# Nanobody edits against Protein C10

A phenylalanine on a helix of Protein C10, from Neoptera, marks this binding site, with hydrophobic side chains around it and a basic patch nearby. All structures and outcomes here are computed from modeled interfaces rather than measured.

Target: MTGLPIFTPEIAKAVLTDILTALNTPENTQKLTEAKENSGNEMLKMMQFVFPIVVQIEMDVIKNYGFSESREGTVQFVKLLRTLEREDPEVAQLHSQVRSYFLPPVLNSHINCSTEASL

Starting nanobody: EVQLVESGGGLVEAGGSLRLSCVASGLDVDDTNMAWFRQVPGQEREFVSHIWSLVDFTYYADSVKGRFTISRDNAKNAMYLQMNELKPDDTAVYYCAANEDLTKNLDSEEDVEFWGQGTQVTVSS

Folding the sequences together gives this model.
């Protein structure tokens, strides 16, 4: 097979919904709550303790959609997602929900001329 | 073999600007968590700035926030540090740092997998 699976807005929404579902399992909710407490809600500590949990969950989900279990596959997923969210508000909204697990909401914050993250 | 090569250091007057470059080989800058550190002789390396691969997010040490900007250029496989409003306290050897583990933060030197050779920045008063 010479290419990646087709990645449409409909597929992106399905993937993001699966990621959000996985984030909300009792086991992962407990992990994320403990990680947030350990972070003291400080931005860098959120990236140290919470973000890796979110990344691992993303990796586990996207492999079921034809992305390789690798750094390259995960980066490619994020790049494709960034392209789609510029054109699809629902993709952007779902992506923002995943991001909110480890970073504050970005709507007015990214306009504030500070560095802001998007997945 | 992974190599990180810094350039762009030099002597500059206080208030001036410099742009550091870190060109990578053996890894893809876009797939890698990367950071800048700096070191004054006889002291431990100090974290300066971090750029993450999987999220469009950058972070800065308080001492440089608002003056320094980290960025990368996929076409050149390079990371940059734009340094404005330089102060004598910014005088140091600046190091490019990387880790291919996307879940590792590079805010501590113990989590750095690859180091560059460093480039000297000297800010005269």
């Amino acid at each position: 097979m010479t290419g990646l699976p087709i990645f449409t807005p409909e597929i992106a929404k399905a993937v993001l919904t699966d990621i959000l579902t996985a984030l909300n399992t009792p086991e992962n909710t407990q992990k994320l709550t403990e990680a947030k407490e350990n972070s003291g809600n400080e931005m860098l500590k959120m990236m140290q303790f919470v973000f890796p949990i979110v990344v691992q969950i993303e990796m586990d989900v996207i492999k079921n959609y034809g992305f390789s279990e690798s750094r390259e596959g995960t980066v490619q997923f994020v790049k494709l997602l960034r392209t789609l969210e510029r054109e699809d508000p629902e993709v952007a909204q779902l992506h923002s929900q995943v991001r909110s697990y480890f970073l504050p909401p970005v709507l007015n914050s990214h306009i504030n001329c500070s560095t802001e993250a998007s997945l | 073999e992974v190599q990180l090569v810094e350039s762009g250091g030099g002597l500059v007057e206080a208030g001036g600007s410099l742009r550091l470059s870190c060109v990578a080989s053996g890894l893809d800058v876009d797939d890698t968590n990367m950071a800048w550190f700096r070191q004054v002789p006889g002291q431990e390396r100090e974290f300066v700035s971090h750029i993450w691969s999987l999220v469009d997010f950058t972070y800065y040490a308080d001492s440089v926030k608002g003056r320094f900007t980290i960025s990368r250029d996929n076409a050149k496989n390079a990371m940059y540090l734009q340094m404005n409003e330089l102060k004598p306290d910014d005088t140091a050897v600046y190091y490019c740092a990387a880790n291919e583990d996307l879940t590792k933060n590079l805010d501590s030197e113990e989590d750095v997998e690859f180091w560059g050779q460093g480039t000297q920045v000297t800010v005269s008063s």

Numbering is sequential along each chain. Every edit is in the binder and is made on the baseline, the best design so far.

## T58S/N105R

Binder T58 grazes target T115. N105, in CDR3, hydrogen-bonds to the backbone of target L44 and rests against M47 and Q48. T58S/N105R produces much looser predicted binding than the baseline. No reliable pose emerges. A long, charged arginine may suit this greasy patch poorly, though neither edit is isolated.

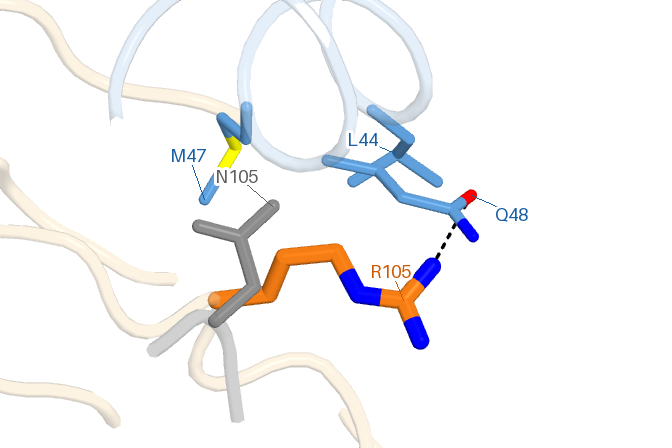
N105R near target L44, M47 and Q48, with the old side chain gray, the new one orange and target residues blue. Throughout, dashed lines are the polar contacts of just the one model drawn; the text goes by what most predictions agree on, which may be fewer bonds.

## V55K

Binder V55, in CDR2, sits against target F51, F102, A117 and L119. Computationally, V55K binds very unfavorably compared with the baseline. The pose becomes uncertain, plausibly because lysine brings a charge among nonpolar side chains.

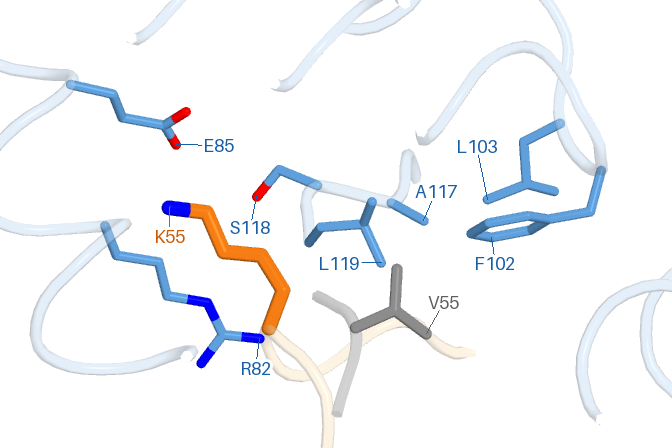
V55K laid onto the earlier pose, near target R82, F102 and L103.

## D31Y

Binder D31, in CDR1, lies against target R71 and V75. For this variant, predicted affinity falls relative to the baseline. Y31 makes a backbone hydrogen bond to R71 and touches target V75, V78 and K79, but the pose shifts and binder D30 loses its salt bridge to K79. The ring may be too bulky here.

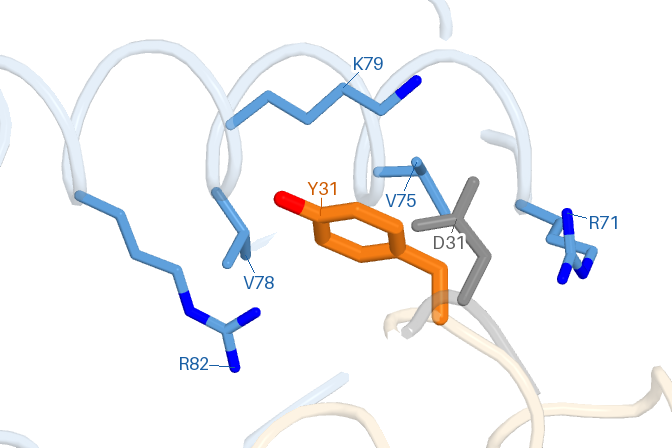
D31Y near target R71, V75 and K79, with the old binder laid onto the new pose.

## D31T/N105V

Binder D31 touches target R71 and V75, while N105 contacts target L44, M47 and Q48. D31T/N105V produces tighter predicted binding and becomes the baseline.

T31 makes a backbone hydrogen bond to R71 and meets target V75 and K79. V105 trades a hydrogen bond for packing against L44. As the pose shifts, binder D28 takes over the K79 salt bridge from D30, which gains a backbone hydrogen bond to target R82. Compact, less polar side chains probably suit both spots, but the credit cannot be divided.

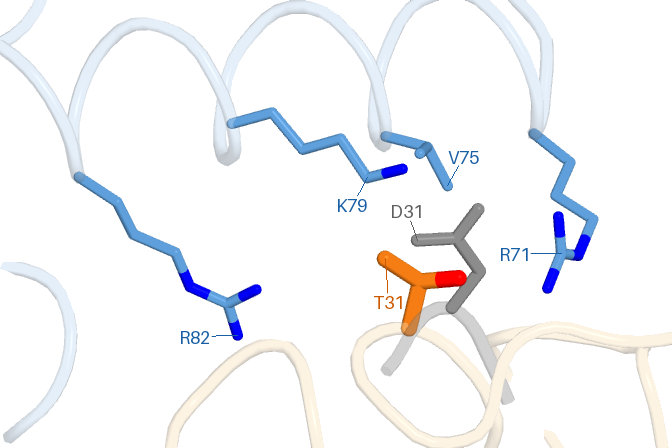
D31T near target R71, V75 and K79, with the old binder laid onto the new pose.

## Y59S/T103Y

Binder Y59 covers target M43 and L44, and T103 rests on target P52 and V55. Computationally, this pair binds very unfavorably compared with the baseline. S59 keeps only L44, and Y103 only V55. Serine may leave hydrophobic surface uncovered, and tyrosine may not fit where threonine does.

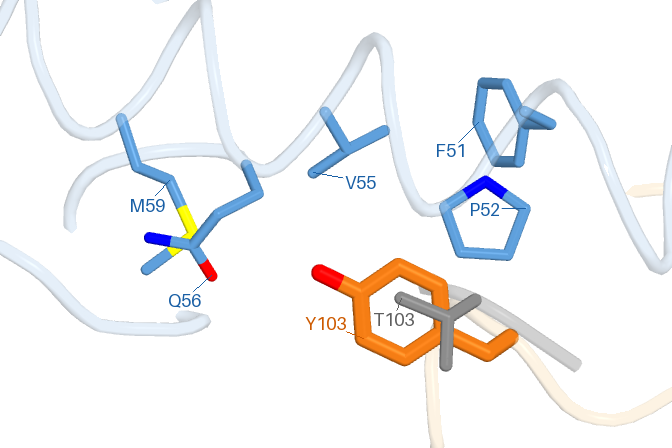
T103Y near target F51, P52 and V55.

## D28S/V55S

Binder D28 forms a salt bridge with target K79, and binder V55 now leans on target R99 and F102. Predicted affinity falls sharply relative to the baseline, and the model finds no dependable pose. The serines remove a charge pair and a nonpolar side chain, and either loss could be responsible.

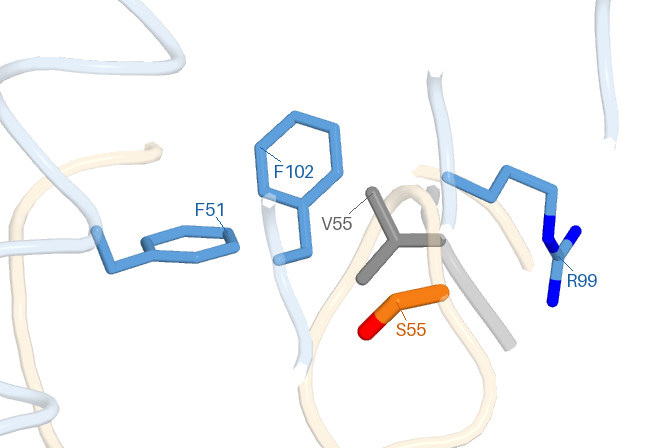
V55S near target F51, R99 and F102.

## L54Q

Binder L54, in CDR2, touches target V78. L54Q produces much looser predicted binding than the baseline. Q54 keeps that contact and adds a backbone hydrogen bond to target R99. The pose shifts, giving binder E100 and E113 salt bridges to target R71 while breaking the one to K79. These new polar contacts apparently cannot offset placing an amide on a hydrophobic surface.

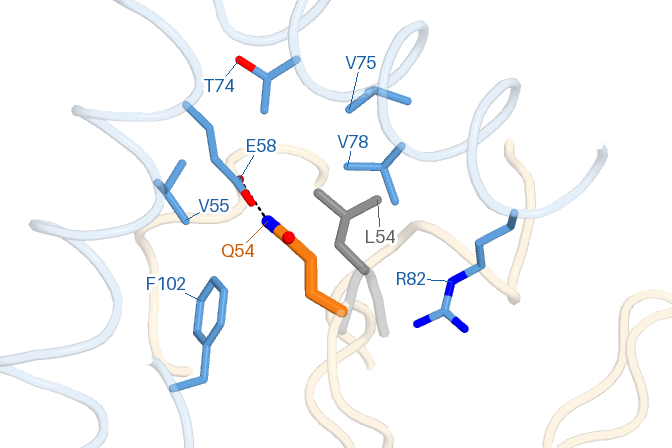
L54Q near target V55, T74, V75 and V78.

## D30T/D107N

Binder D30 has a backbone hydrogen bond to target R82, and D107 touches target L44. Computationally, the variant binds comparably to the baseline and is not carried forward. Both contacts persist, suggesting that neither needs a negative charge in this pose.

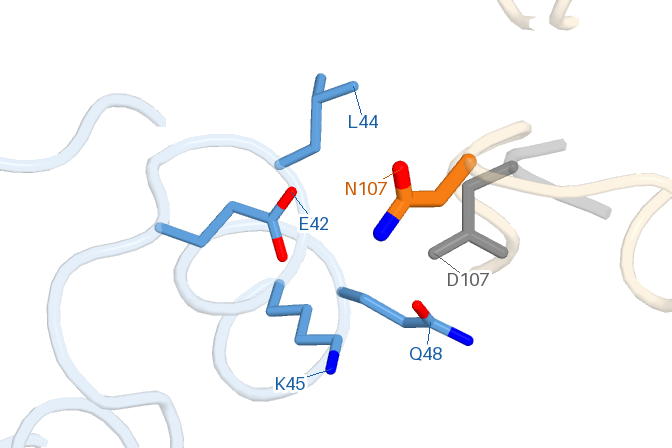
D107N near target E42, L44, K45 and Q48.

## D28Y/L102M

Binder D28 pairs with target K79, while L102, in CDR3, contacts target V55, R71 and T74. Predicted affinity falls steeply relative to the baseline. Y28 lies against K79 without a salt bridge, and M102 retains only T74. Lost charge pairing and sparser packing may both contribute.

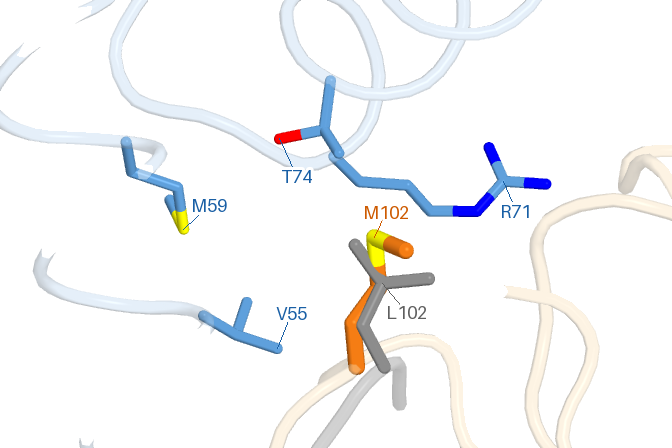
L102M near target V55, M59, R71 and T74.

## D30L/T58S

Binder D30 makes its backbone hydrogen bond to target R82, and T58 has no lasting target contact. D30L/T58S produces much looser predicted binding than the baseline. L30 touches target K79 but loses the hydrogen bond, and binder L102 leaves target R71. Leucine may suit the basic patch poorly. However, S58, still without steady contact, appears in both of these strongly weakened variants, T58S/N105R and this one, so it could also matter.

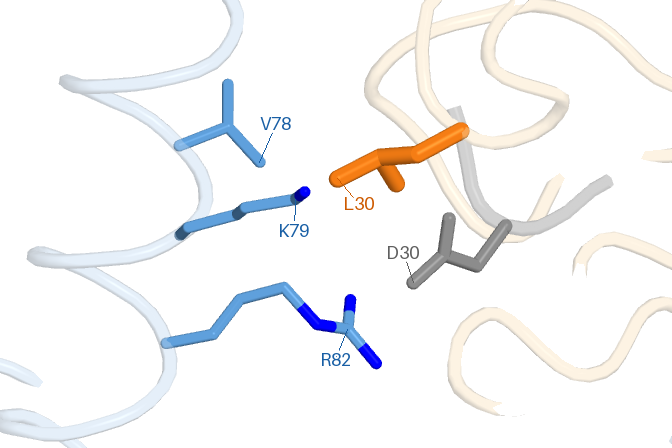
D30L near target V78, K79 and R82.

## D30K/E100L

Binder D30 and E100 make backbone hydrogen bonds to target R82 and R71, respectively. Computationally, this variant binds very unfavorably compared with the baseline. No convincing pose is found. Removing two acids and adding a lysine beside a basic patch probably spoils the charge match.

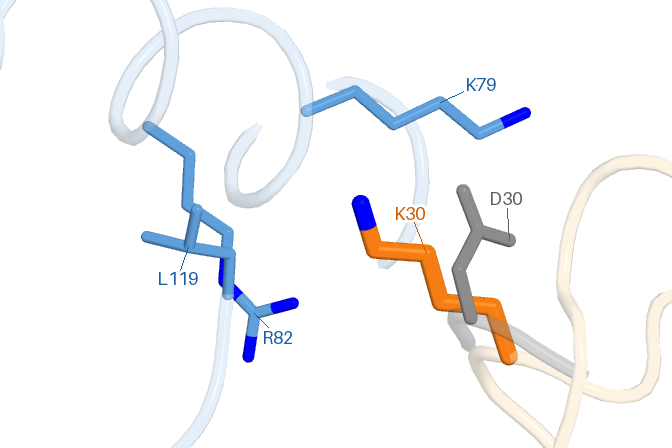
D30K near target K79, R82 and L119.

## V55P/D56V

Binder V55 rests on target R99 and F102, while D56 only brushes target R82 and R99. Predicted affinity stays about level, and the baseline is unchanged. P55 keeps both contacts and V56 remains peripheral. The shifted pose brings binder F57 onto target F51 but loses binder D30's hydrogen bond to R82. Proline, compact and nonpolar, seems able to stand in for valine.

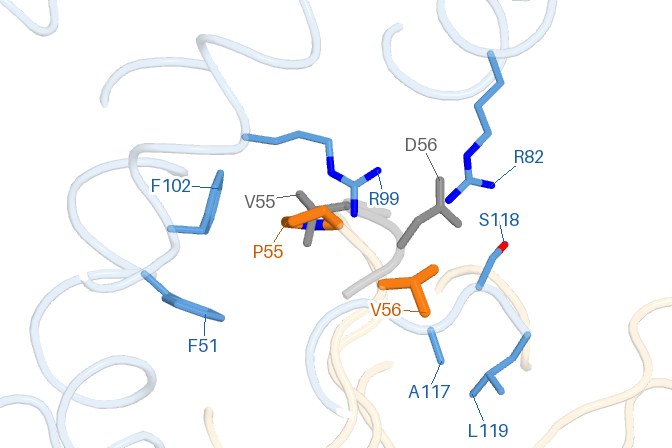
V55P/D56V near target F51, R82, R99 and F102.

## D28E/S53G

Binder D28 pairs with target K79, and S53, in CDR2, has a backbone hydrogen bond to target R82. D28E/S53G produces tighter predicted binding and becomes the baseline.

Both interactions survive. The pose shifts, bringing binder L54 onto target F51 and T74 and binder F57 onto target M43, although binder W52 leaves F51. Glutamate's reach or glycine's flexibility may let CDR2 settle more closely.

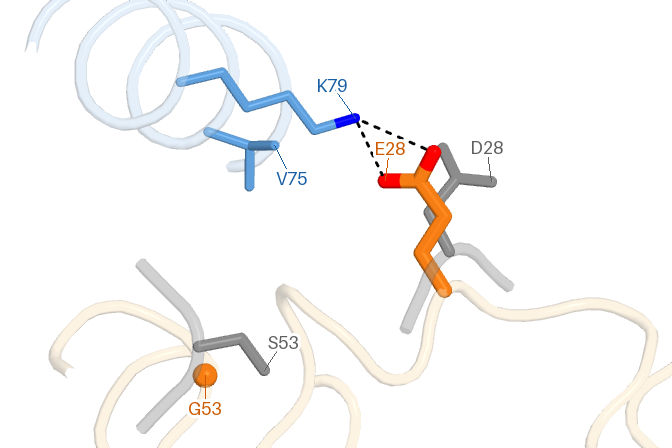
D28E/S53G, with target V75 and K79.

## T31I/D107N

Binder T31 makes a backbone hydrogen bond to target R71 and touches V75, while D107 skims target L44 and Q48. Computationally, the pair binds very unfavorably compared with the baseline. I31 keeps V75 and N107 meets L44, but the pose shifts and binder positions 31 and 32 both lose their hydrogen bonds to R71. Since D107N was tolerated in an earlier pair, the larger isoleucine is the likelier cause.

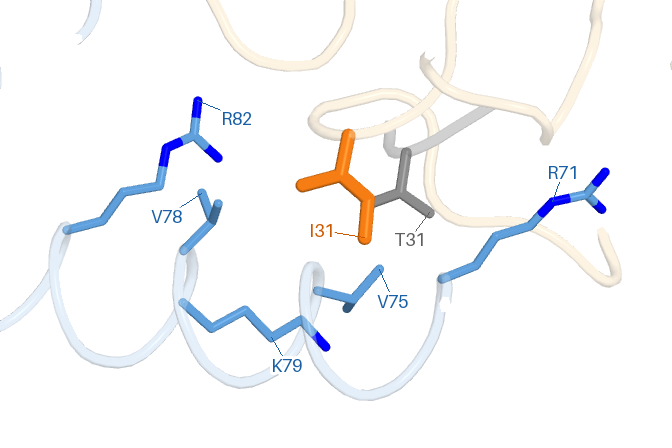
T31I near target R71, V75 and K79.

## E28D/V55I

Binder E28 pairs with target K79, and binder V55 touches target F51 and F102. Predicted affinity falls relative to the baseline. D28 keeps the salt bridge and I55 adds target R99, but binder T103 loses F51 as the pose shifts. A shorter acid or a bulkier side chain at 55 could disturb the fit.

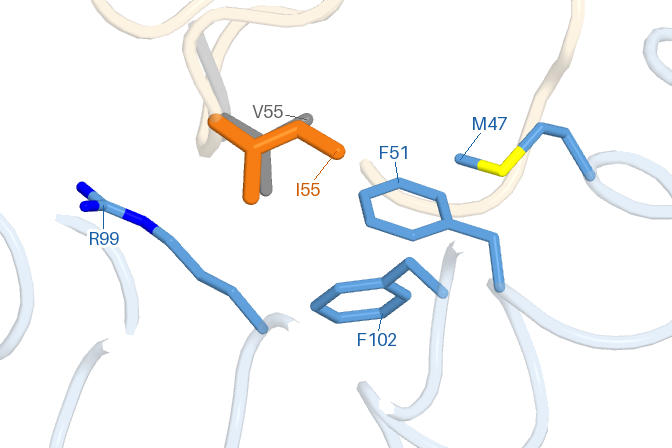
V55I near target M47, F51, R99 and F102.

## D101S

Binder D101, in CDR3, makes no steady target contact. D101S produces tighter predicted binding and becomes the baseline. S101 makes none either, though binder L54 gains contact with target V55. The contacts do not clearly explain the gain, which may come from a change in loop shape.

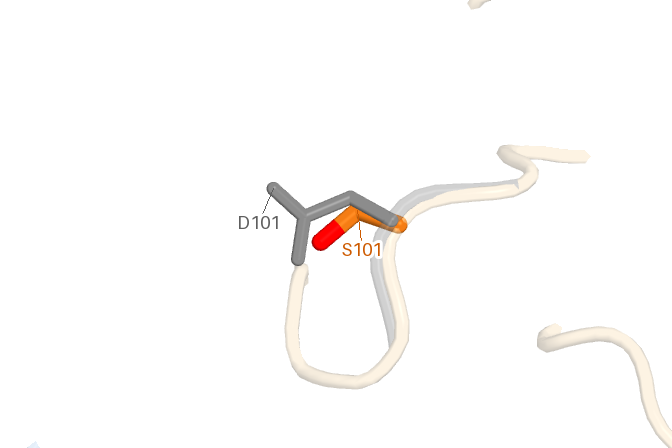
D101S, with no target residue close enough to be drawn.

## What the target wants from a binder

The best design overall carries D28E/D31T/S53G/D101S/N105V. It is predicted to bind far better than the start, with a confidently modeled interface.

Final nanobody: EVQLVESGGGLVEAGGSLRLSCVASGLEVDTTNMAWFRQVPGQEREFVSHIWGLVDFTYYADSVKGRFTISRDNAKNAMYLQMNELKPDDTAVYYCAANESLTKVLDSEEDVEFWGQGTQVTVSS

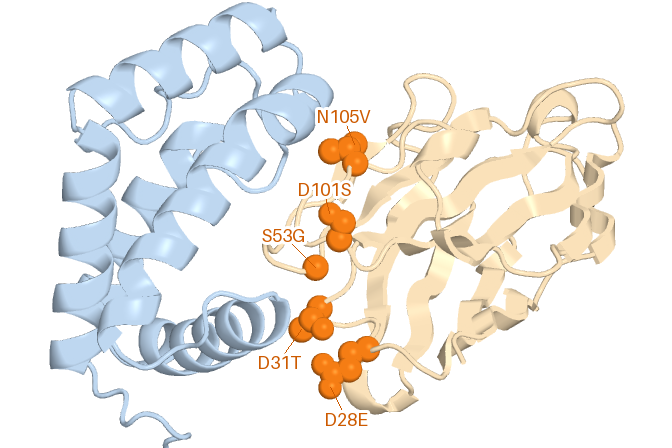
The final complex, with the target pale blue, the binder pale orange and side chains that differ from the start as orange spheres.

The predictions favor nonpolar cover for the target's hydrophobic face. Binder W52, F57, Y59 and V105 share the patch formed by target M43, L44 and M47. Binder L54, V55 and T103 surround target F51, and binder L102 meets target R71 and T74. Leucine suits position 54, while compact nonpolar residues suit 55 and 105.

At the basic patch, the predictions favor acids and small polar side chains. Binder E28 pairs with target K79, and binder D30 with target R82, although threonine was tolerated at 30. Binder T31, T32 and E100 hydrogen-bond to target R71, and the backbone of G53 to R82. Serine is preferred to aspartate at binder position 101.

The clearest things to avoid are glutamine at binder position 54, lysine at 55 and bulk at 31. Paired edits also argue against losing the acid at 28, placing a positive charge at 30 or 105, shrinking Y59 and enlarging T103.